The target is a GSKIP domain-containing protein from Cryptosporidium.

Target sequence: MKELVNIVEVLKTDYTDIVKDVKIIQETHNYINLIAYIKRDDCIEKFVLTLDSRGFKILKGKLDNLEGEIYESIESLLQTITPNNWIKYIEDFLRKIVN

Starting binder sequence: MKKKERKLTVVERTIGIKIFKELLAEYLKEAIKKEGIKSFKEIIELIEDYLEEGLEYVIEIGSKKGYDLSNLSEEDLKNSLNLKVLKKLAKKLN

The two are predicted to dock like this:
């Protein structure tokens, strides 16, 4: 219940270079439906997601051919949605450590 | 004794990966302080060298926070950083 809300908060706060906003549409005991505004290349795109204890599913978004796929982590979700910006995020993470 | 094959929840994965990234940052900072500036390829090698020890710390710290992360794997940690793709990029660039 509240643990899933915490995961939505992590998505919203820990990846701000990629995830520009997150809005919860519906919260139940077992799952959360949400909208995530995710940067793909130079554009912010809207994704409708469902989150339960198994992970995220993409209900709506510009990624065809992913029906039914469960993303067991935020990292796998973002790598799939926006691989180029995910690589940039990781490079920036490592660069901050070096400096 | 064989490791149990329980599926990790998204909460457990999120916590484990978050702990690991903090540990990795400290590990890399200490390695760079001790040995000087590292190339991108050398940073990747340090990450690979740390996976086993870092995972042990992740499980221990997670347990102190009330999470059973014993089924988290080194592959989960590699995937969280997209290490396979980073290694390919490092080879292509230099």
């Amino acid at each position: 219940m509240k643990e899933l809300v915490n995961i939505v908060e992590v998505l919203k706060t820990d990846y701000t270079d990629i995830v520009k906003d997150v809005k919860i549409i519906q919260e139940t005991h077992n799952y959360i439906n949400l909208i995530a505004y995710i940067k793909r290349d130079d554009c912010i795109e809207k994704f409708v997601l469902t989150l339960d204890s198994r992970g995220f599913k993409i209900l709506k978004g510009k990624l065809d051919n992913l029906e039914g796929e469960i993303y067991e982590s935020i990292e796998s979700l973002l790598q799939t949605i926006t691989p180029n910006n995910w690589i940039k995020y990781i490079e920036d993470f490592l660069r901050k450590i070096v400096n | 004794m064989k490791k149990k094959e329980r599926k990790l929840t998204v909460v457990e994965r999120t916590i484990g990966i978050k702990i690991f990234k903090e540990l990795l940052a400290e590990y890399l900072k200490e390695a760079i302080k001790k040995e000087g500036i590292k190339s991108f390829k050398e940073i990747i090698e340090l990450i690979e060298d740390y996976l086993e020890e870092g995972l042990e710390y992740v499980i221990e710290i997670g347990s102190k926070k009330g999470y059973d992360l014993s089924n988290l794997s080194e592959e989960d940690l590699k995937n969280s950083l997209n290490l396979k793709v980073l290694k390919k990029l490092a080879k292509k660039l230099n």

Every structure and every effect on binding described here is a computed prediction, and none has been measured.

The first mutant is R13L + I17K, made on the starting binder, which serves as the reference. The binder's Arg13 forms a salt bridge with target Glu72, and its Ile17 rests against target Glu75. The pair is disfavored by the calculation. Lys17 keeps the Glu75 contact and hydrogen-bonds to target Ser73, but Leu13 can only lean on Glu72, and binder Lys7 loses its own bridge to that residue. Leaving the carboxylate without these positive partners is the likely cost.

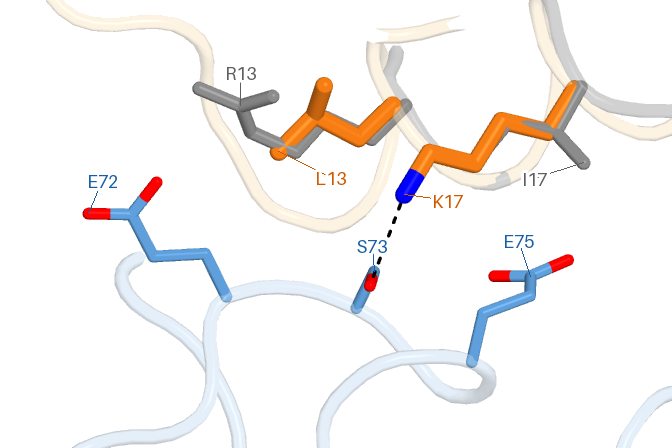
R13L and I17K near target Glu72, Ser73 and Glu75, with old side chains in gray, new ones in orange and target residues in blue. Throughout, dashed lines are the polar contacts of just the one model drawn; the text counts only contacts that most of the models share.

In A25V + L81F, the binder's Ala25 starts out against target Ile97, while its Leu81 only grazes target Ile90 and Phe93. The predicted binding is essentially unchanged. Both larger side chains reach Phe93, and Phe81 also settles against Ile90, but binder Lys21 loses its contact with Phe93. One hydrophobic contact may simply be replacing another.

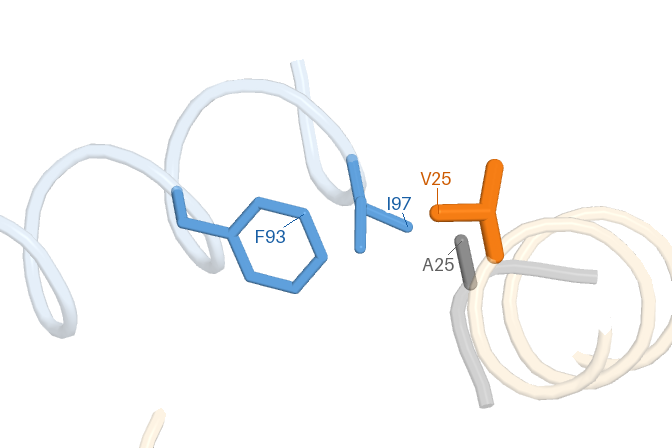
A25V beside target Phe93 and Ile97.

K21L + F40P replaces binder Lys21, which hydrogen-bonds to target Tyr15 and Tyr89 and touches Phe93, and binder Phe40, which lies against target Glu91. This is predicted to destabilize the complex, and the binder can no longer be placed reliably. Leucine cannot hydrogen-bond to the tyrosines, and proline removes a large ring while constraining the second helix, so either could be responsible.

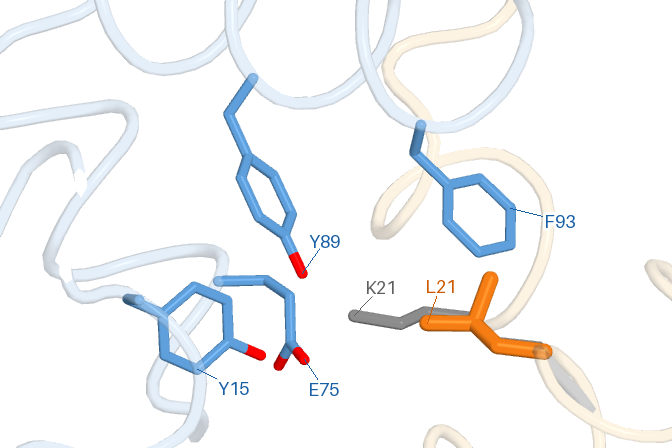
K21L with target Tyr15, Glu75, Tyr89 and Phe93.

Next comes V10L + I47D. Binder Val10 sits against target Leu51, Ser53 and Gly55, with a main-chain hydrogen bond to Ser53, and binder Ile47 touches target Leu94. The combination is expected to hurt. Leu10 keeps the hydrogen bond and extends to target Ile7, Phe56 and Ser73, whereas Asp47 makes no lasting contact. I suspect the charge introduced beside Leu94, though leucine could also be an imperfect fit at position 10.

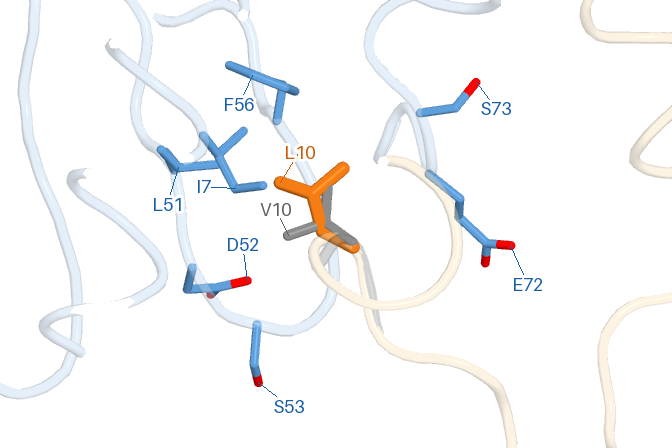
V10L among target Ile7, Leu51, Ser53, Phe56 and Ser73.

K7M + V10K changes binder Lys7, the salt-bridge partner of target Glu72, together with Val10 in its niche by target Leu51. The calculation strongly disfavors it and finds no dependable binding arrangement. Burying a lysine among mostly nonpolar groups is probably expensive, and methionine cannot replace the ion pair.

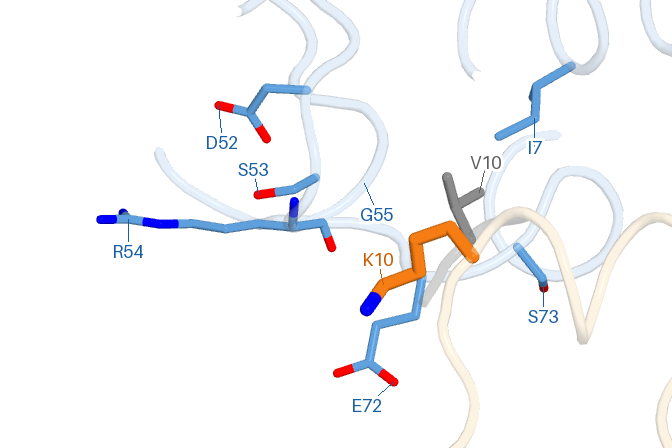
V10K with target Ile7, Ser53, Gly55 and Glu72.

V10E + N82D alters the same valine along with binder Asn82, a loop residue lying on target Gln79 and Ile87. The predicted destabilization is large, and the binder's position becomes uncertain. A glutamate at position 10 would have to shed water close to the target's own Glu72, which makes it a plausible culprit.

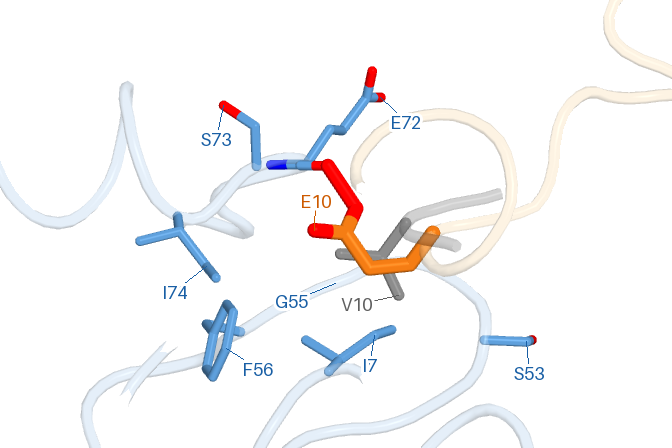
V10E with target Ile7, Ser53, Phe56 and Glu72.

In T9S + V10D, both original binder residues touch target Ser53, Thr9 from the loop just before the first helix. These edits are expected to hurt badly, and no convincing complex emerges. Serine gives up only a methyl group, so the likelier problem is aspartate's charge in the space that valine filled.

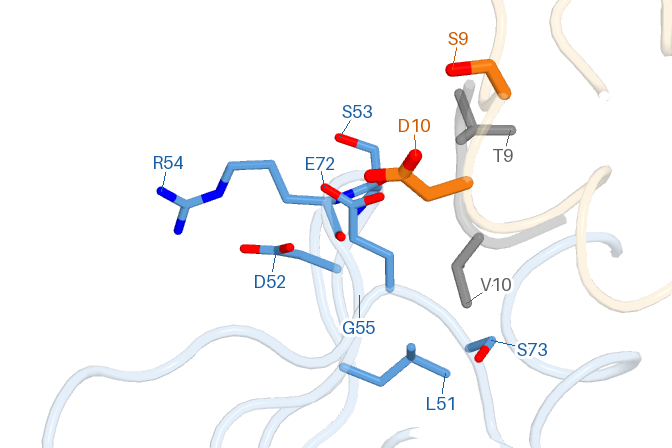
T9S and V10D near target Leu51, Asp52, Ser53 and Gly55.

I43V + N79K involves binder Ile43, which contacts target Leu94 and Val98, and binder Asn79, which has a backbone hydrogen bond with target Gln79. The calculation is indifferent to the pair. Val43 keeps Leu94 but falls short of Val98, and Lys79 preserves the hydrogen bond, as one might expect when the main chain supplies it.

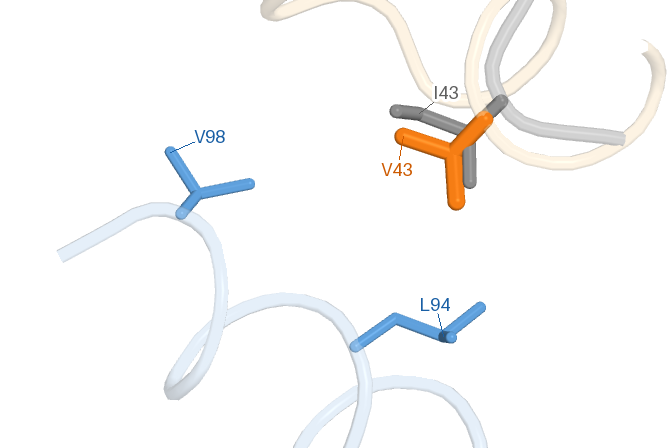
I43V facing target Leu94 and Val98.

V10T + K21D takes the binder's Val10 from beside target Leu51 and Gly55, and its Lys21 from target Tyr15 and Tyr89. The complex is predicted to be greatly destabilized, with no trustworthy placement of the binder. Threonine has valine's shape but brings a hydroxyl into a nonpolar site, while aspartate is shorter than lysine and opposite in charge. Their effects cannot be separated.

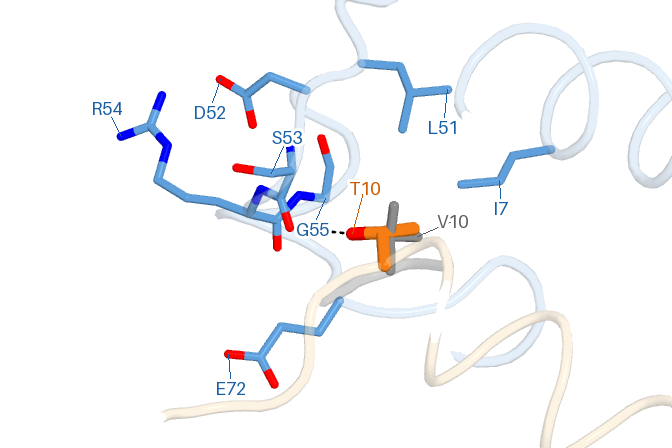
V10T with target Ile7, Leu51, Ser53 and Gly55.

With K7T + N82V, the binder residues in question are Lys7, paired with target Glu72, and Asn82, against target Gln79 and Ile87. Predicted stability stays about where it was. Thr7 has no persistent contact, Val82 trades Ile87 for target Trp86, and binder Asn79 loses its hydrogen bond. The Lys7 bridge seems dispensable, perhaps because Arg13 remains, unless Val82 is compensating.

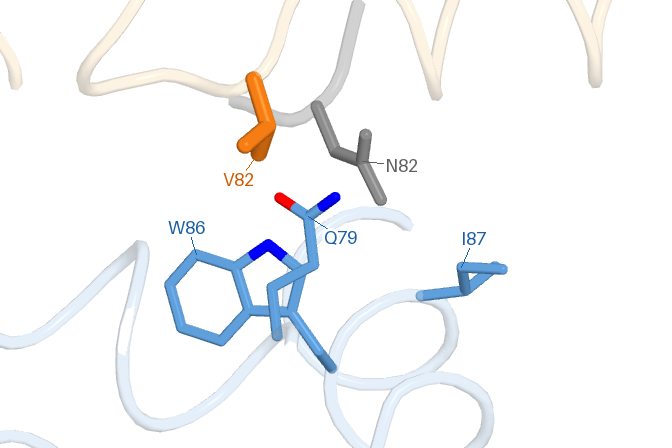
N82V beside target Gln79, Trp86 and Ile87.

I32V + N82D pairs a change at binder Ile32, which touches target Val98, with one at Asn82, on target Gln79 and Ile87. This mutant is favored by the calculation and becomes the reference, carrying both edits forward. Val32 still reaches Val98, and Asp82 adds target Trp86 to the contacts asparagine made. That broader fit may explain the gain, although neither edit is tested alone. It also suggests that glutamate was the trouble in V10E + N82D.

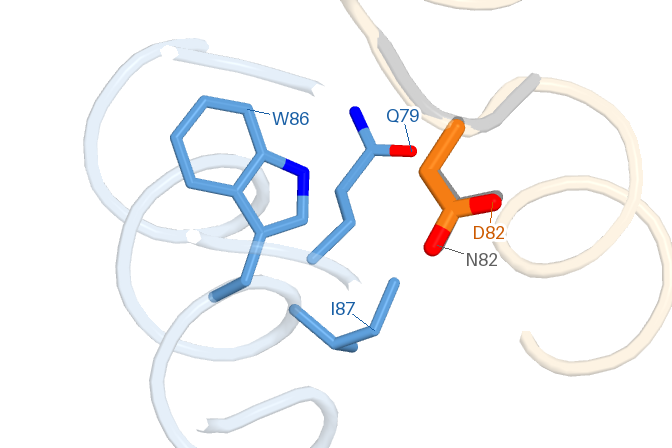
N82D beside target Gln79, Trp86 and Ile87.

On this background, V10F + D82H replaces binder Val10, which now also touches target Ile7, and binder Asp82, set against target Gln79, Trp86 and Ile87. It is heavily disfavored by the calculation, which cannot settle on a bound arrangement. Phenylalanine may be too bulky for the niche, and histidine may fit the other site poorly.

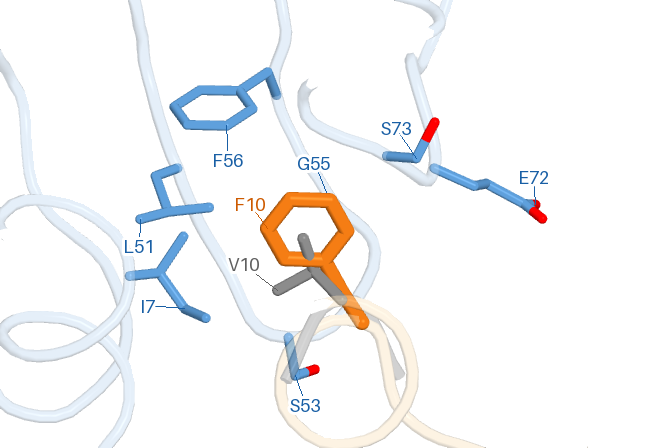
V10F among target Ile7, Leu51, Gly55 and Phe56.

L28Y + L93K changes binder Leu28, which lies on target Ile97, and binder Leu93, which just brushes target Arg95. The edits are predicted to destabilize the complex. Tyr28 hardly reaches Ile97, and Lys93 puts a positive charge close to Arg95. Poorer packing and repulsion probably both contribute.

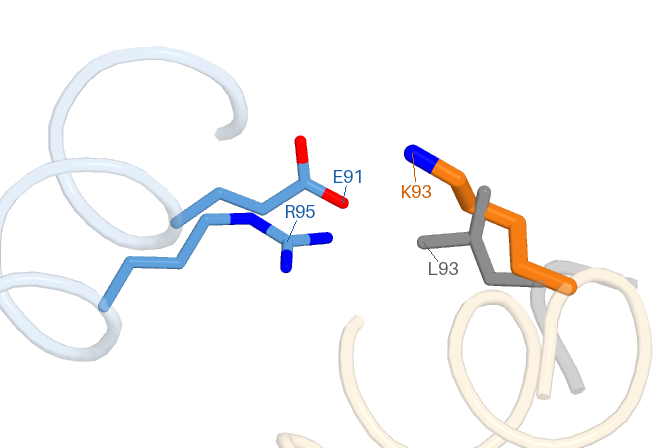
L93K near target Glu91 and Arg95.

In S80E + L81N, binder Ser80 contacts target Glu75 and has a backbone hydrogen bond with Gln79, while binder Leu81 skims target Gln79, Trp86 and Ile90. The change is expected to hurt. Asn81 hydrogen-bonds to Gln79, but Glu80 disengages, possibly repelled by Glu75. The binder also shifts, making some new contacts while losing those of Lys21, Phe40 and Ile43 with target Tyr15, Glu91 and Val98, respectively.

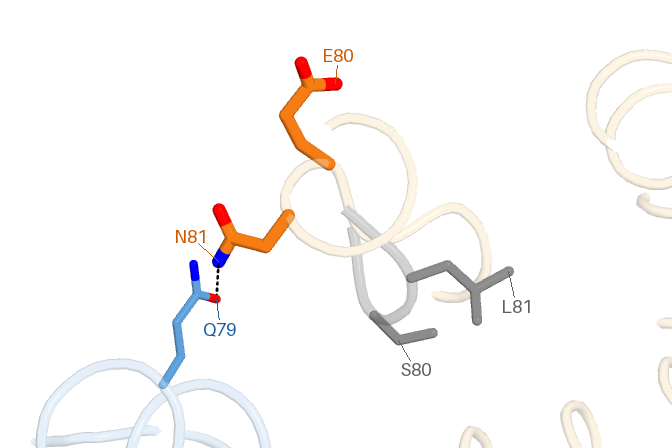
S80E and L81N near target Gln79, with the old binder superposed on the new pose.

I47W + L81D replaces binder Ile47, against target Leu94, and the same lightly engaged Leu81. The calculation disfavors the result. Trp47 finds no stable contact, while Asp81 hydrogen-bonds to the backbone of target Ser76 and touches Gln79. In the shifted complex, binder Lys21 leaves target Tyr15 and pairs with Glu75. Since phenylalanine was tolerated at position 81 and both polar replacements accompany a shift, a hydrophobic residue there may help seat the binder.

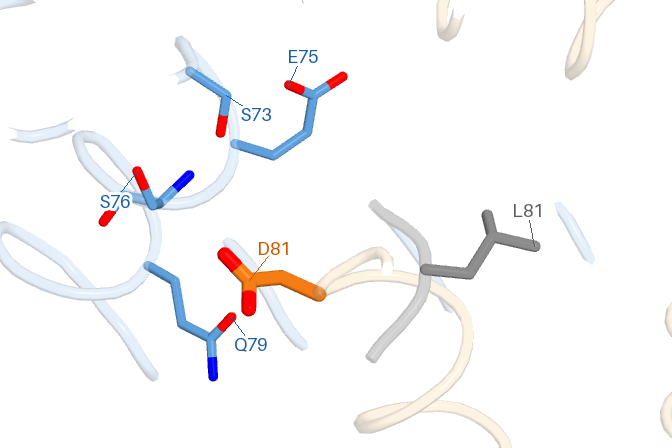
L81D near target Glu75, Ser76 and Gln79, with the old binder superposed on the new pose.

K21E + D82E alters binder Lys21, hydrogen-bonded to target Tyr15, and binder Asp82, on target Gln79, Trp86 and Ile87. A less stable complex is predicted. Glu82 retains all of aspartate's contacts, but Glu21 lands near target Glu75. That repulsion is the more obvious explanation, even though binder Lys18 takes over the bond to Tyr15.

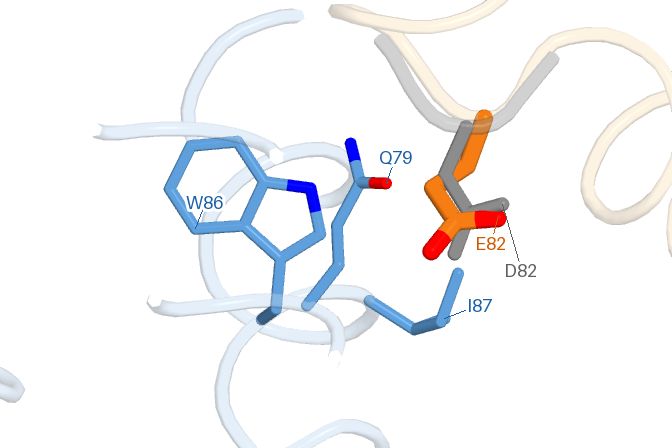
D82E beside target Gln79, Trp86 and Ile87.

L28R + D82N exchanges binder Leu28, on target Ile97, and returns Asp82, on target Gln79, Trp86 and Ile87, to asparagine. This is expected to hurt a great deal. Arg28 keeps Ile97 and hydrogen-bonds to the backbone of target Lys96, but Asn82 holds only Ile87, and binder Ile43 and Ser80 lose their links to target Leu94 and Gln79. The result fits a preference for aspartate at position 82, though arginine beside Lys96 may carry its own cost.

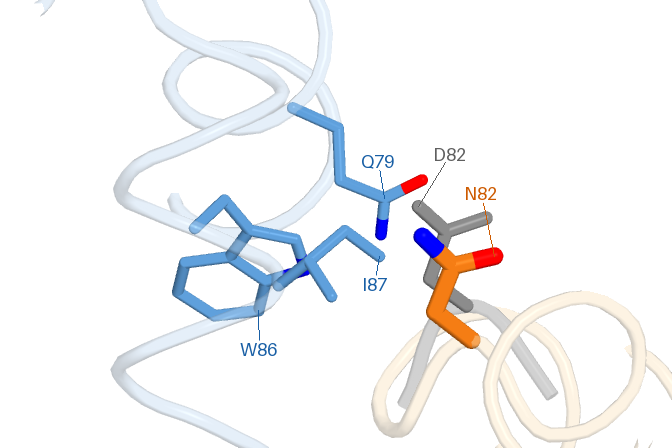
D82N beside target Gln79, Trp86 and Ile87.

In V10I + A25K, binder Val10 starts against target Ile7, Leu51, Ser53 and Gly55, and binder Ala25 against target Ile97. The pair is predicted to stabilize the complex, and both edits pass into the new reference. Ile10 keeps valine's contacts and main-chain hydrogen bond while reaching target Phe56, Glu72 and Ser73, and Lys25 still lies along Ile97. An extra carbon on the same branched shape probably fills the niche better, but Lys25 may share the credit.

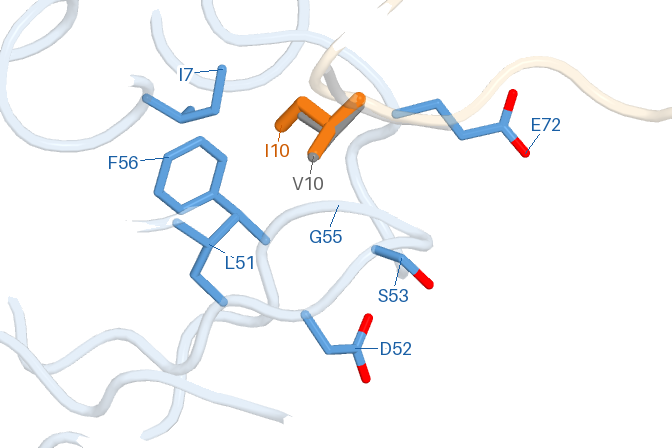
V10I among target Ile7, Leu51, Ser53, Gly55, Phe56 and Glu72.

F40P + D82H replaces binder Phe40, now against target Glu91 and Leu94, and binder Asp82, on target Gln79, Trp86 and Ile87. The calculation disfavors it by a wide margin. Pro40 falls out of contact, His82 misses Ile87, and binder Val32 and Lys21 lose target Val98 and Tyr89. Weakening both sites at once probably loosens the binder's hold along this target helix.

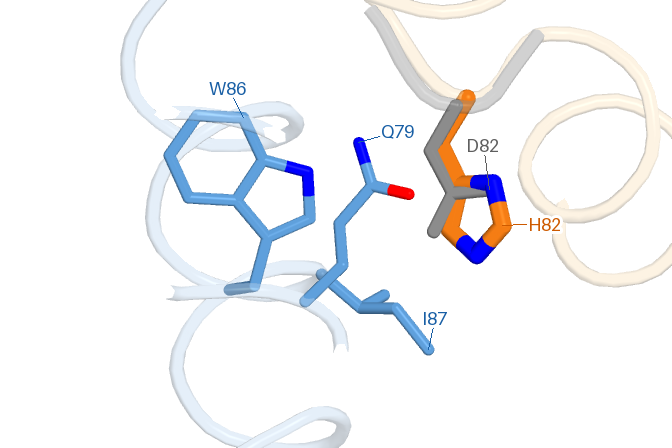
D82H beside target Gln79, Trp86 and Ile87.

The best design overall is V10I + A25K + I32V + N82D. It is strongly favored over the starting binder by the calculation, and its interface is predicted with confidence.

Final binder sequence: MKKKERKLTIVERTIGIKIFKELLKEYLKEAVKKEGIKSFKEIIELIEDYLEEGLEYVIEIGSKKGYDLSNLSEEDLKNSLDLKVLKKLAKKLN

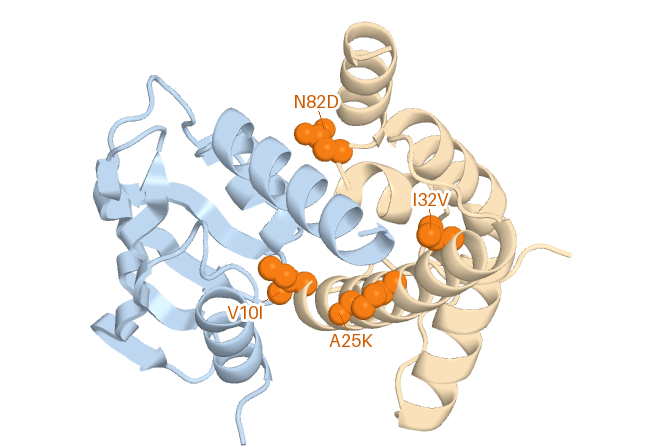
The final complex, with the target in pale blue, the binder in pale orange and the side chains that differ from the start as orange spheres.

Because the edits always come in pairs, the preferences at individual positions are inferences. The predictions favor a medium-sized, branched hydrophobic residue at binder position 10, ideally isoleucine, lying among target Ile7, Leu51, Gly55 and Phe56 with its main chain bonded to Ser53. Every mutant with a charged, polar or aromatic residue there fares much worse. At binder position 82 they favor aspartate, against target Gln79, Trp86 and Ile87. Valine appears tolerable in place of the original asparagine, while histidine turns up only in strongly disfavored mutants.

Along the binder's first helix, the predictions favor keeping Arg13 opposite target Glu72 and Lys21 by target Tyr15 and Tyr89, whereas Lys7 looks more negotiable. Binder Lys18 also pairs with target Asp14, though it is never varied. The target's hydrophobic stretch of Ile90, Leu94, Ile97 and Val98 appears best served by nonpolar binder residues, namely Leu28, Phe40, Ile47 and Leu86, with valine sufficient at positions 32 and 43 and a hydrophobic side chain at 81. The things to avoid, on these predictions, are acidic residues near target Glu75, a positive charge next to target Arg95, proline at binder position 40, and giving up hydrophobic packing for a new hydrogen bond.